The starting design is a nanobody (VHH) against the bacterial large ribosomal subunit protein uL29.

Target sequence: MKEIKDLNLKELKKLNDLDEKALKAELSTSAKNLYVLSMKKEVGELKQTHLIKALRRYIAQVKTVANSKGLNIG

Starting nanobody: QVQLQESGGGLVQAGGSLRLSCAASGSLLSDDILGWYRQAPGKLRELVAAIITPDNLLYADSVKGRFTISRDNAKNTVYLQMNSLKAEDTAVYYCNALRELRDGYHVYWGQGTQVTVSS

Predicted structure:
């Protein structure tokens, strides 16, 4: 039942406006969601496996934005 | 390929404490997400605790304040300190690691260690 919009992912424009603390929070929240969904997939409880791919892509985006600002958020 | 081996399980009285260890045969990477799950007979395997990032630890509501997950990189080991144990904590405890590889995320599980809490 869950869709990509339920992940509350921010657009690139909004990510570029975030400071170091906010980018760390995005990474932390997304990593938590990725872990929970990945574990649900392991036990056969996740039907929408494309959410994992979307989170993986988003985490990479957050890290790229941080790097462009000279930040090391993890 | 990472092999995980749990230890430290056993029989303990309610209110007691136990420390589980999970040794990795290969090096744990800083980006690995490490966790503990448990499974009681006839129930689904459930999350207990996870280290999402060094600054973001996740706990099941049923264990908050009683259990602590930690990681010792020098010993390549993950720990679960379990205090104030209750009968409902009786289960086989499994550690896991979530690792990003080129083709996606992969999960590695240990074999499990039995924890039995007597009332």
């Amino acid at each position: 039942m869950k869709e990509i919009k339920d992940l509350n992912l921010k657009e690139l424009k909004k990510l570029n406006d975030l400071d170091e603390k906010a980018l760390k929070a995005e990474l932390s929240t997304s990593a938590k969601n990725l872990y929970v969904l990945s574990m649900k997939k392991e036990v056969g409880e996740l039907k929408q496996t494309h959410l994992i791919k979307a989170l993986r892509r988003y985490i990479a985006q957050v890290k790229t934005v941080a790097n462009s600002k000279g930040l090391n958020i993890g | 390929q990472v092999q995980l081996q749990e230890s430290g399980g056993g029989l303990v009285q309610a209110g007691g404490s136990l420390r589980l260890s999970c040794a990795a045969s290969g090096s744990l990477l800083s980006d690995d997400i490490l966790g503990w799950y448990r499974q009681a007979p006839g129930k689904l395997r459930e999350l207990v605790a996870a280290i999402i990032t060094p600054d973001n630890l996740l706990y099941a509501d049923s264990v908050k304040g009683r259990f602590t997950i930690s990681r010792d990189n020098a010993k390549n080991t993950v720990y679960l300190q379990m205090n104030s144990l209750k009968a409902e904590d009786t289960a086989v405890y499994y550690c896991n690691a979530l690792r990003e590889l080129r083709d996606g995320y992969h999960v590695y599980w240990g074999q499990g260690t039995q924890v039995t809490v007597s009332s």

All structures and binding outcomes here come from computation, not experiment. Residues are numbered sequentially along each chain, not by an antibody scheme.

The nanobody sits against a helical face of the target. Binder residues I33 in CDR1, Y37 in the framework, A50 and I52 in CDR2, and N96 and L98 in CDR3 gather around target Y35. Elsewhere, CDR2 reaches target S28, A31 and K32, while CDR3 reaches target L34, S38, M39, E42 and R56. This design is the first baseline. Each step mutates the baseline binder, and its mutations carry forward only if the variant improves on it.

## Step 1: N96V and L101S

In CDR3, N96 hydrogen-bonds to target Y35, and the backbone of L101 bonds to target R56. The pair of mutations is predicted to be severely damaging. The variant has no reliable pose, so its contacts cannot be read. Valine's side chain cannot hydrogen-bond to the tyrosine, which is a plausible cause, though L101S may contribute.

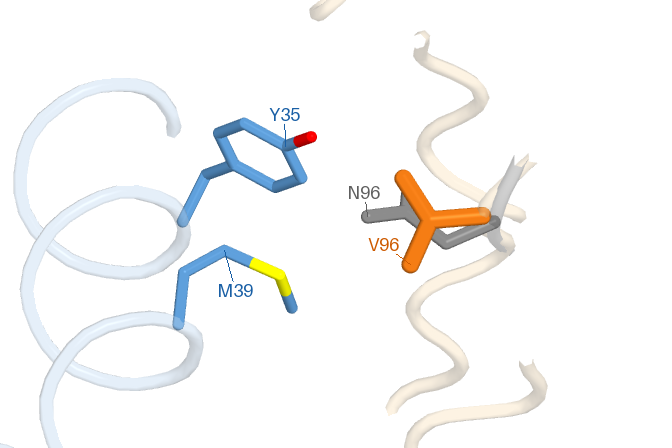
N96V near target Y35 and M39, with the variant laid onto the earlier pose (old side chain gray, new one orange, target residues blue). Each close-up shows one of several predicted models, with close polar atoms joined by dashes; some don't hold up in repeat predictions, and the text doesn't count them.

## Step 2: L58A and L98Y

L58 in CDR2 rests against target K32, and L98 in CDR3 against target Y35, S38 and M39. The mutations are predicted to be tolerated, with no real gain, and are not kept. The nanobody takes a different pose, in which A58 only grazes target V43 and E45. Y98 lies against target K32 and Y35 and hydrogen-bonds to the backbone of target A31 and K32. These new contacts may offset those given up.

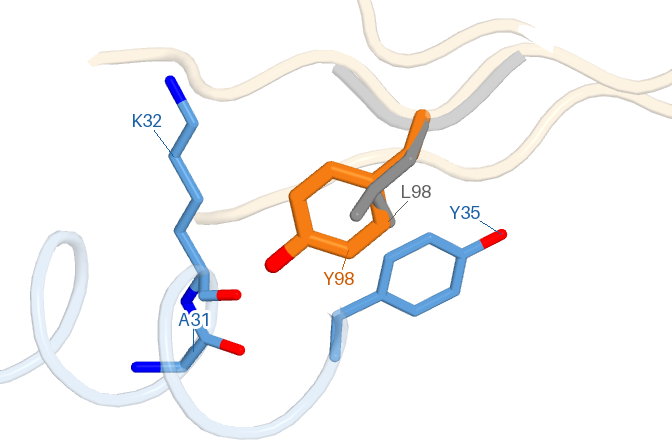
L98Y with target A31, K32 and Y35, the old binder laid onto the new pose.

## Step 3: I52L

Binder I52 in CDR2 nestles against target A31, K32 and Y35. Leucine comes out behind in the prediction, and the variant cannot be placed with confidence. The two residues match in size and are both hydrophobic, so the likely difference is shape: isoleucine branches closer to the backbone.

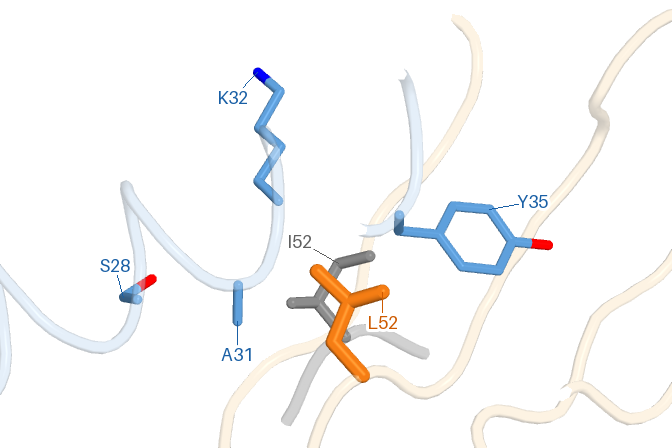
I52L beside target S28, A31, K32 and Y35.

## Step 4: I52T and L101I

Binder I52 contacts target A31, K32 and Y35, while L101 meets target R56 through its backbone. This pair is predicted to diminish binding, and no dependable pose emerges. Threonine keeps isoleucine's branching but is smaller and more polar, so it may cover the patch less well. Its effect cannot be separated here from that of L101I.

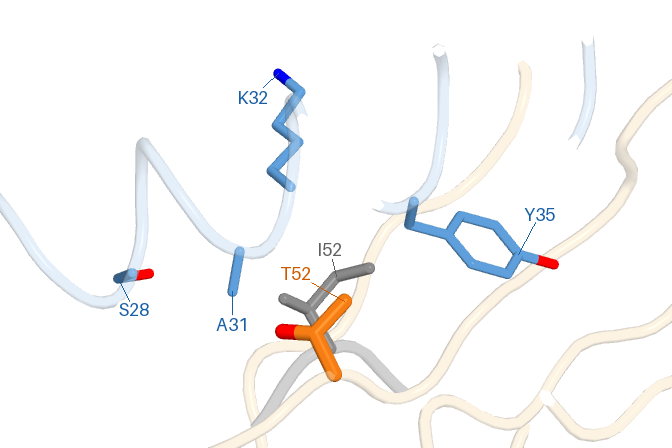
I52T with target S28, A31, K32 and Y35, the variant laid onto the earlier pose.

## Step 5: L98E, R102Q and G104L

In CDR3, L98 lies against target Y35, S38 and M39, whereas R102 and G104 only brush target R56. The combination is expected to hurt badly and leaves the pose uncertain. Burying a charged glutamate against tyrosine and methionine would be costly, which makes L98E a reasonable suspect, though the step does not isolate it.

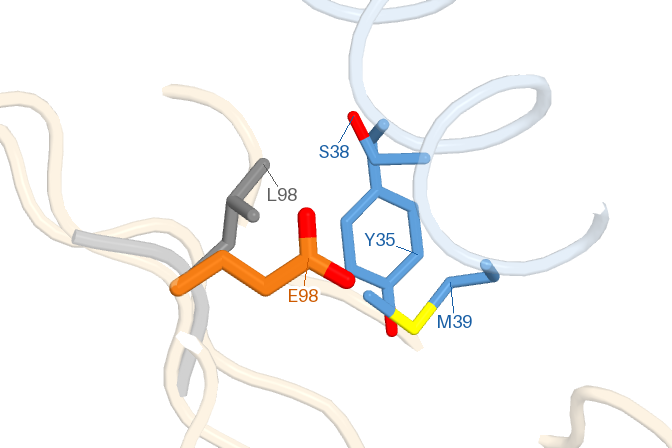
L98E with target Y35, S38 and M39, the variant laid onto the earlier pose.

## Step 6: G104Y

G104 makes only glancing contact with target R56. Tyrosine is predicted to be tolerated, and the starting design remains the baseline. Y104 also just skims that arginine, while a shift in pose brings binder N56 against target K32 and binder L58 against target Y35. The position seems to have room for a ring but little for it to grip.

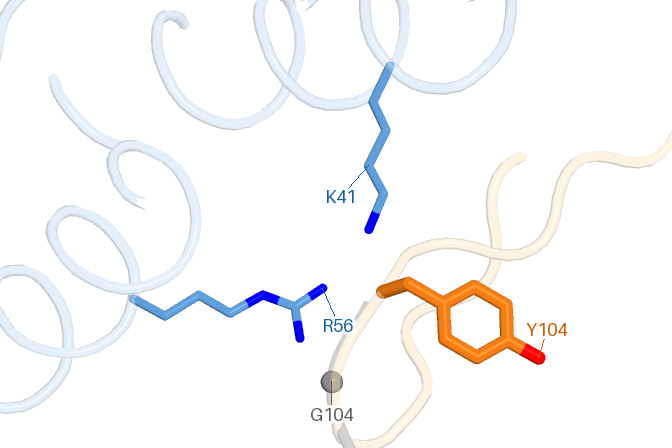
G104Y near target K41 and R56.

## Step 7: E100L

E100 in CDR3 lies against target R56 and forms a salt bridge with it. Leucine is predicted to boost binding greatly, and E100L enters the baseline.

L100 settles against target L34, R56 and I59. Elsewhere, binder D31 gains a salt bridge with target K63, the G104 backbone bonds to target R56, and binder Y105 hydrogen-bonds to target K41. The leucine, the isoleucine and the aliphatic stem of the arginine probably form a patch that suits a hydrophobic partner better than a carboxylate. A salt bridge has to repay the cost of stripping water from its charges, so it is not always the best use of a position.

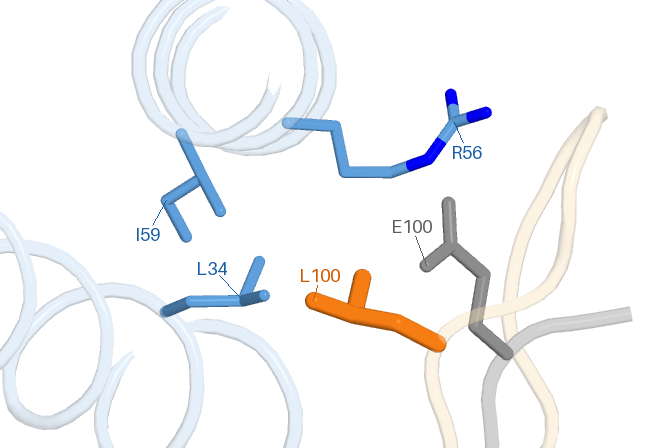
E100L with target L34, R56 and I59.

## Step 8: G35S and D103N

Binder G35 in CDR1 scarcely reaches target Y35, and D103 in CDR3 scarcely reaches target R56. The variant comes out far behind in the prediction. The pose shifts, with S35 grazing target Y35 and M39 and N103 meeting target K24. Binder I33, I52 and N96 lose their packing against target A31, K32 and Y35, respectively. Adding a side chain in place of glycine may crowd the interface, but either mutation could drive the shift.

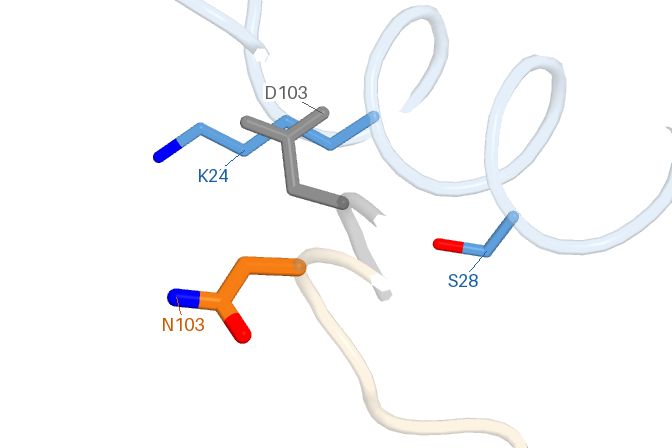
D103N with target K24 and S28, the old binder laid onto the new pose.

## Step 9: H106K and V107I

In CDR3, H106 has no consistent contact with the target, and V107 sits against target M39 and E42. The pair is predicted to be advantageous, and both join the baseline. I107 keeps valine's partners and adds target S38, while K106 finds no steady partner. Binder N96 now touches target M39, and binder Y105 meets target S38 but loses its bond to target K41. Fuller packing by the extra carbon is the likelier explanation, although K106 could act indirectly.

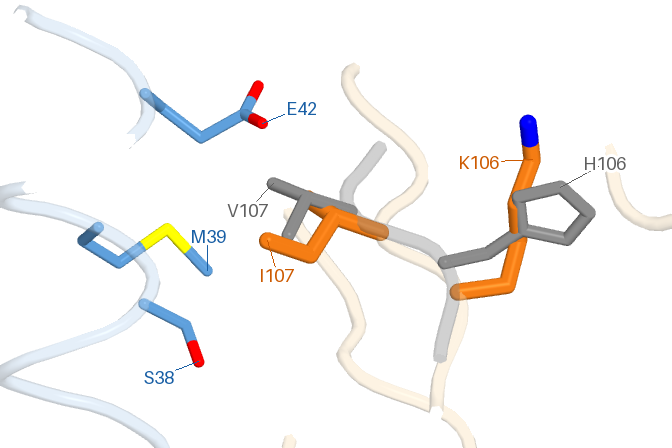
V107I and H106K with target S38, M39 and E42.

## Step 10: L34Q and N56Y

Binder L34 in CDR1 only brushes target Y35, and binder N56 in CDR2 hydrogen-bonds to target S28. The variant comes out level in the prediction and is set aside. Q34 makes no lasting contact, and Y56 leans on target S28 in place of the hydrogen bond. Binder D55 gains a salt bridge with target K24 and binder W109 meets target E42, while binder T53 leaves target S28. The gains and losses may simply cancel.

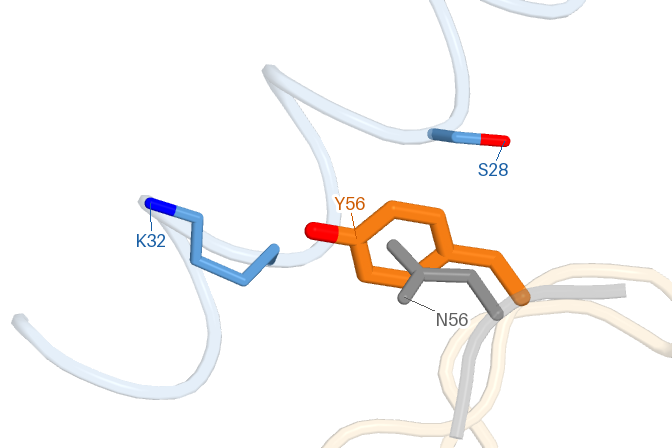
N56Y beside target S28 and K32.

## Step 11: N56Y, D103L and Y105Q

Binder N56 bonds to target S28, D103 has no steady partner, and Y105 in CDR3 rests against target S38 and target I52. Together the mutations are expected to help, and all three carry forward.

Y56 lies against target S28 and K32, and L103 remains without a steady contact. Q105 hydrogen-bonds to target S38 and R56 and also lies along that arginine. The salt bridge from binder D55 to target K24 appears again, suggesting that it comes with N56Y. Because N56Y gives no net gain alongside L34Q, the glutamine's bonds are an appealing explanation, but no mutation here is tested alone.

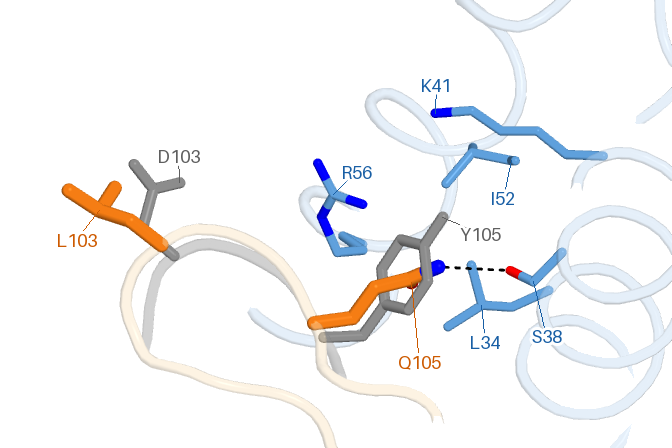
Y105Q and D103L with target L34, S38, K41, I52 and R56.

## Step 12: Y56R and I107V

Binder Y56 covers target S28 and K32, and I107 covers target S38, M39 and E42. The pair is predicted to diminish binding sharply, and no trustworthy pose results. Valine at 107 is compatible with the earlier baselines, so suspicion falls more on the arginine, which would bring a positive charge close to target K32.

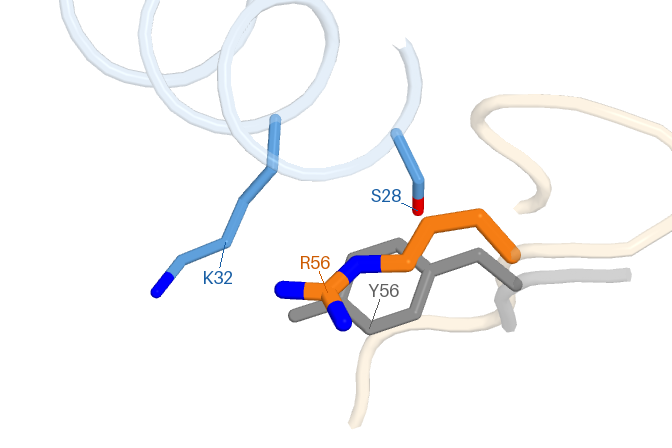
Y56R beside target S28 and K32.

## Step 13: A50N and Y56R

In CDR2, A50 touches target Y35, and Y56 touches target S28 and K32. This variant comes out far behind in the prediction, also without a reliable pose. A second setback involving Y56R fits the idea of charge repulsion. It does not prove it, since a larger, polar residue at 50 could also disturb the fit around target Y35.

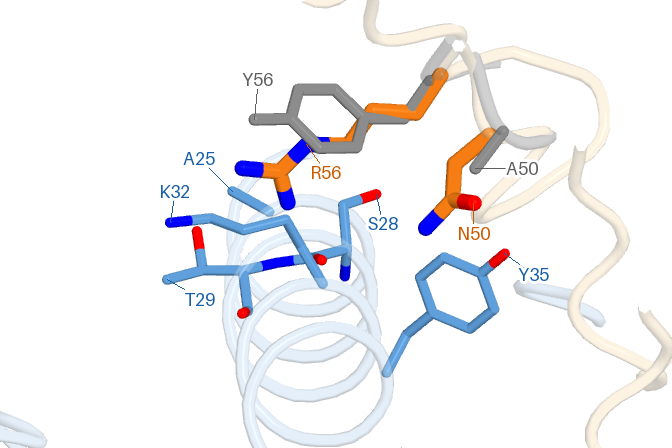
Y56R and A50N with target A25, S28, T29, K32 and Y35, the variant laid onto the earlier pose.

## Step 14: I33K, L58Q and I107G

I33 contacts target A31 and Y35, L58 contacts target K32, and I107 contacts target S38, M39 and E42. The set is predicted to be highly damaging. K33 keeps only target Y35, Q58 still meets target K32, and G107 just grazes target E42. The salt bridges from binder D31 and D55 both vanish. New contacts, including a hydrogen bond that replaces binder Y37's packing on target Y35, do not compensate. Lost hydrophobic surface is the likely cause, though each mutation's share is unknown.

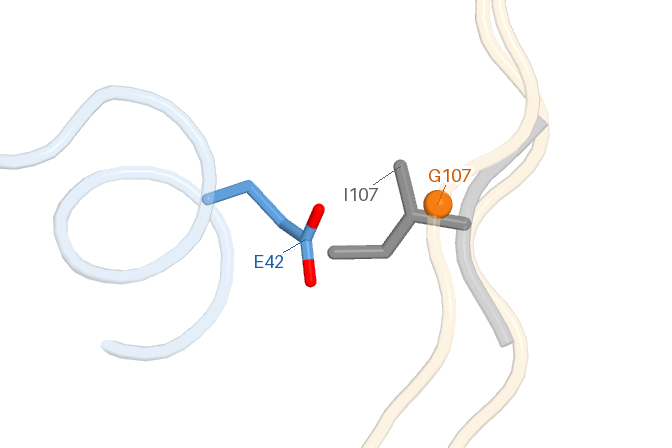
I107G near target E42, the old binder laid onto the new pose.

## Step 15: L98W and Q105W

L98 now sits against target L34, Y35 and M39, and Q105 bonds to target S38 and R56. The two tryptophans are expected to hurt considerably. W98 contacts target Y35, S38 and M39. W105 contacts target L34, Y35 and S38, keeping a bond to the serine but losing the arginine. Binder D31 loses its salt bridge, I33 leaves target A31, and Y37 again trades packing on target Y35 for a hydrogen bond. Two bulky rings on the same stretch of helix may push their neighbours out of place.

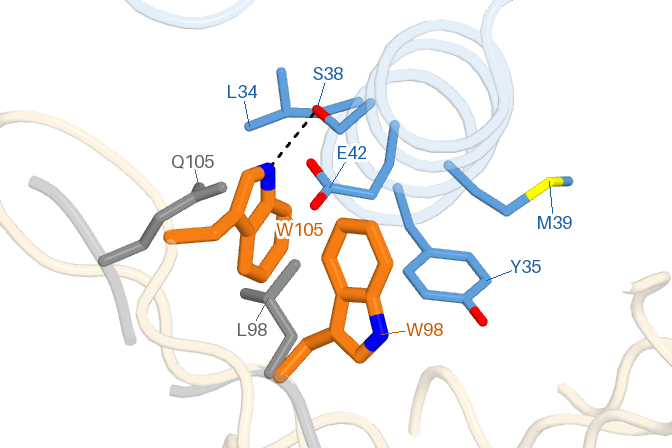
Q105W and L98W with target L34, Y35, S38, M39 and E42, the old binder laid onto the new pose.

## Step 16: L98T and G104D

L98 spans target L34, Y35 and M39, while G104 skims target R56. The pair is predicted to diminish binding greatly. T98 reaches only target Y35, and D104 finds no steady partner, not even the arginine. Binder Y37 and L100 gain contacts, but N96 loses its bond to target Y35, and I33 and L58 leave target A31 and K32. Threonine is probably too small to fill leucine's place, although the aspartate may also reshape the loop.

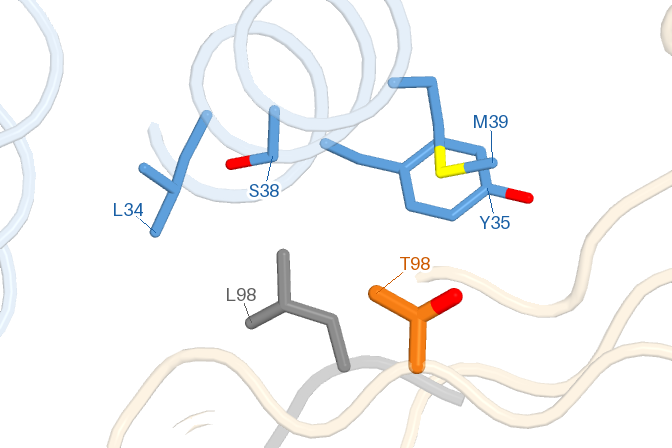
L98T with target L34, Y35, S38 and M39.

## Step 17: I52W

Binder I52 still lies against target A31, K32 and Y35. Tryptophan is predicted to be very damaging. Of those partners, W52 keeps only A31. Binder L47 and L98 pick up target Y35 and S38, respectively, but Q105 no longer lies along target R56, and W109 loses a hydrogen bond to target E42. The ring seems too large for the site, with effects that spread across the interface.

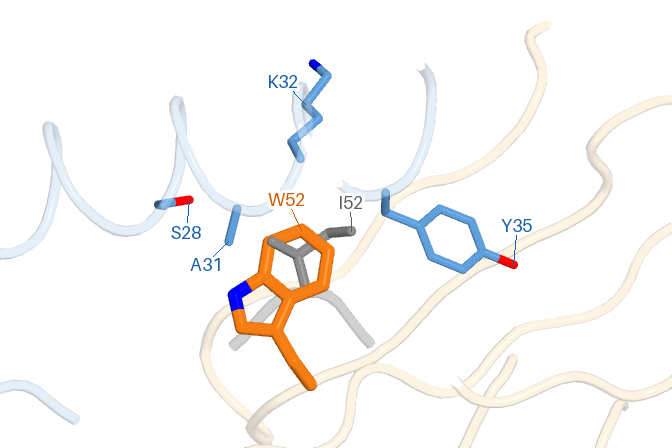
I52W beside target S28, A31, K32 and Y35.

## Step 18: I52T

The same isoleucine, in contact with target A31, K32 and Y35, now becomes threonine with no accompanying mutation. The variant comes out far behind in the prediction. T52 keeps target A31 and K32 but loses Y35, and binder Q105 loses its packing against target R56. Branching alone appears insufficient, and the site probably needs isoleucine's nonpolar reach toward the tyrosine.

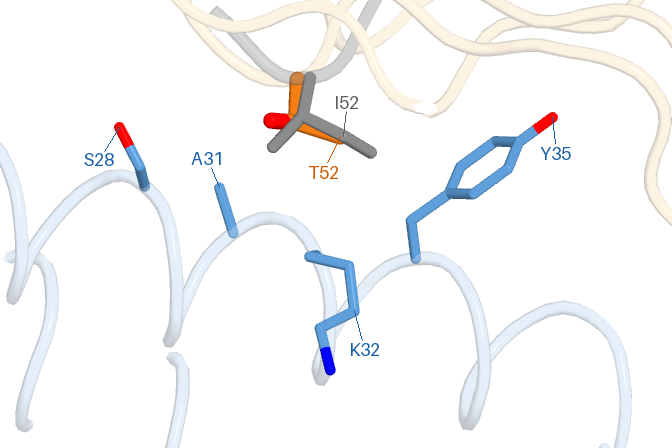
I52T beside target S28, A31, K32 and Y35.

## Step 19: I52F and Q105W

Binder I52 touches target A31, K32 and Y35, and Q105 hydrogen-bonds to target S38 and R56. The pair is expected to hurt severely. With no reliable pose, there are no contacts to explain the result. Excess bulk at either position would agree with steps 15 and 17.

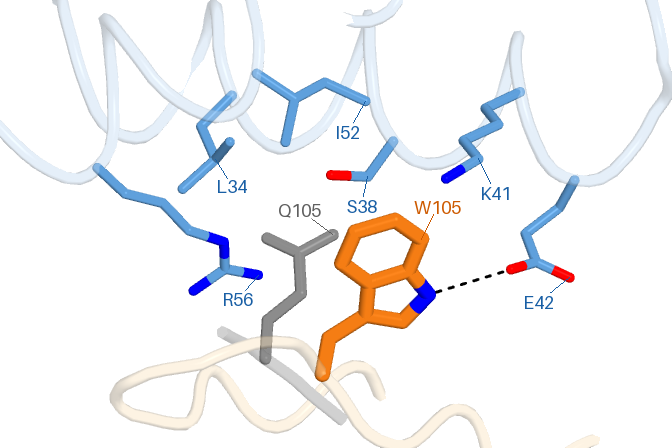
Q105W with target L34, S38, K41, E42, I52 and R56.

## The final design

The best design is the baseline from step 11, which carries N56Y, E100L, D103L, Y105Q, H106K and V107I. It comes out far ahead of the start in the prediction, and its interface is modelled with confidence.

Final sequence: QVQLQESGGGLVQAGGSLRLSCAASGSLLSDDILGWYRQAPGKLRELVAAIITPDYLLYADSVKGRFTISRDNAKNTVYLQMNSLKAEDTAVYYCNALRLLRLGQKIYWGQGTQVTVSS

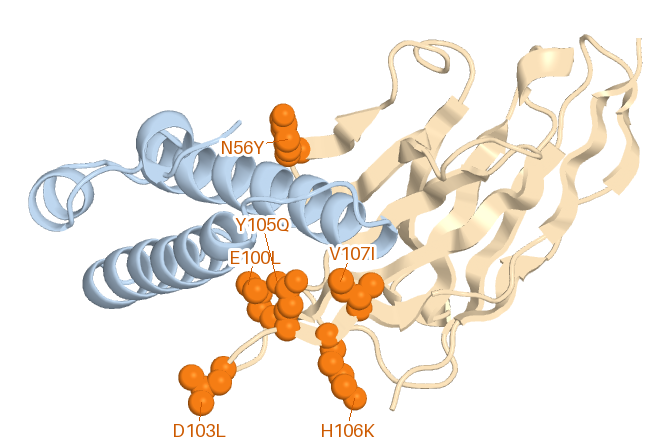
The final complex, with the target pale blue, the binder pale orange and the side chains that differ from the start as orange spheres.

The predictions favor a snug, mostly hydrophobic cradle around target Y35 and M39, built from binder I33, Y37, A50, I52, L98, I107 and W109, with N96 hydrogen-bonding to the tyrosine. The clearest preferences come from single mutations. Binder position 52 favors isoleucine over leucine, threonine or tryptophan, and position 100 favors leucine over glutamate beside target L34 and R56.

Combined mutations give more tentative support to a binder tyrosine at 56 over target S28 and K32, a glutamine at 105 bonding to target S38 and R56, and an isoleucine at 107. At the edges, binder D31 and D55 pair with target K63 and K24. Binder L103 and K106 make no steady contacts, so their value is unclear.

The predictions argue against reshaping binder position 52 and, less directly, against positive charge at 33 or 56, tryptophan at 105, glycine at 107 and removing the hydrogen bond at 96. At 98 they favor keeping leucine: variants with glutamate, threonine or tryptophan fall far behind, and the one with tyrosine only holds level, in a different pose.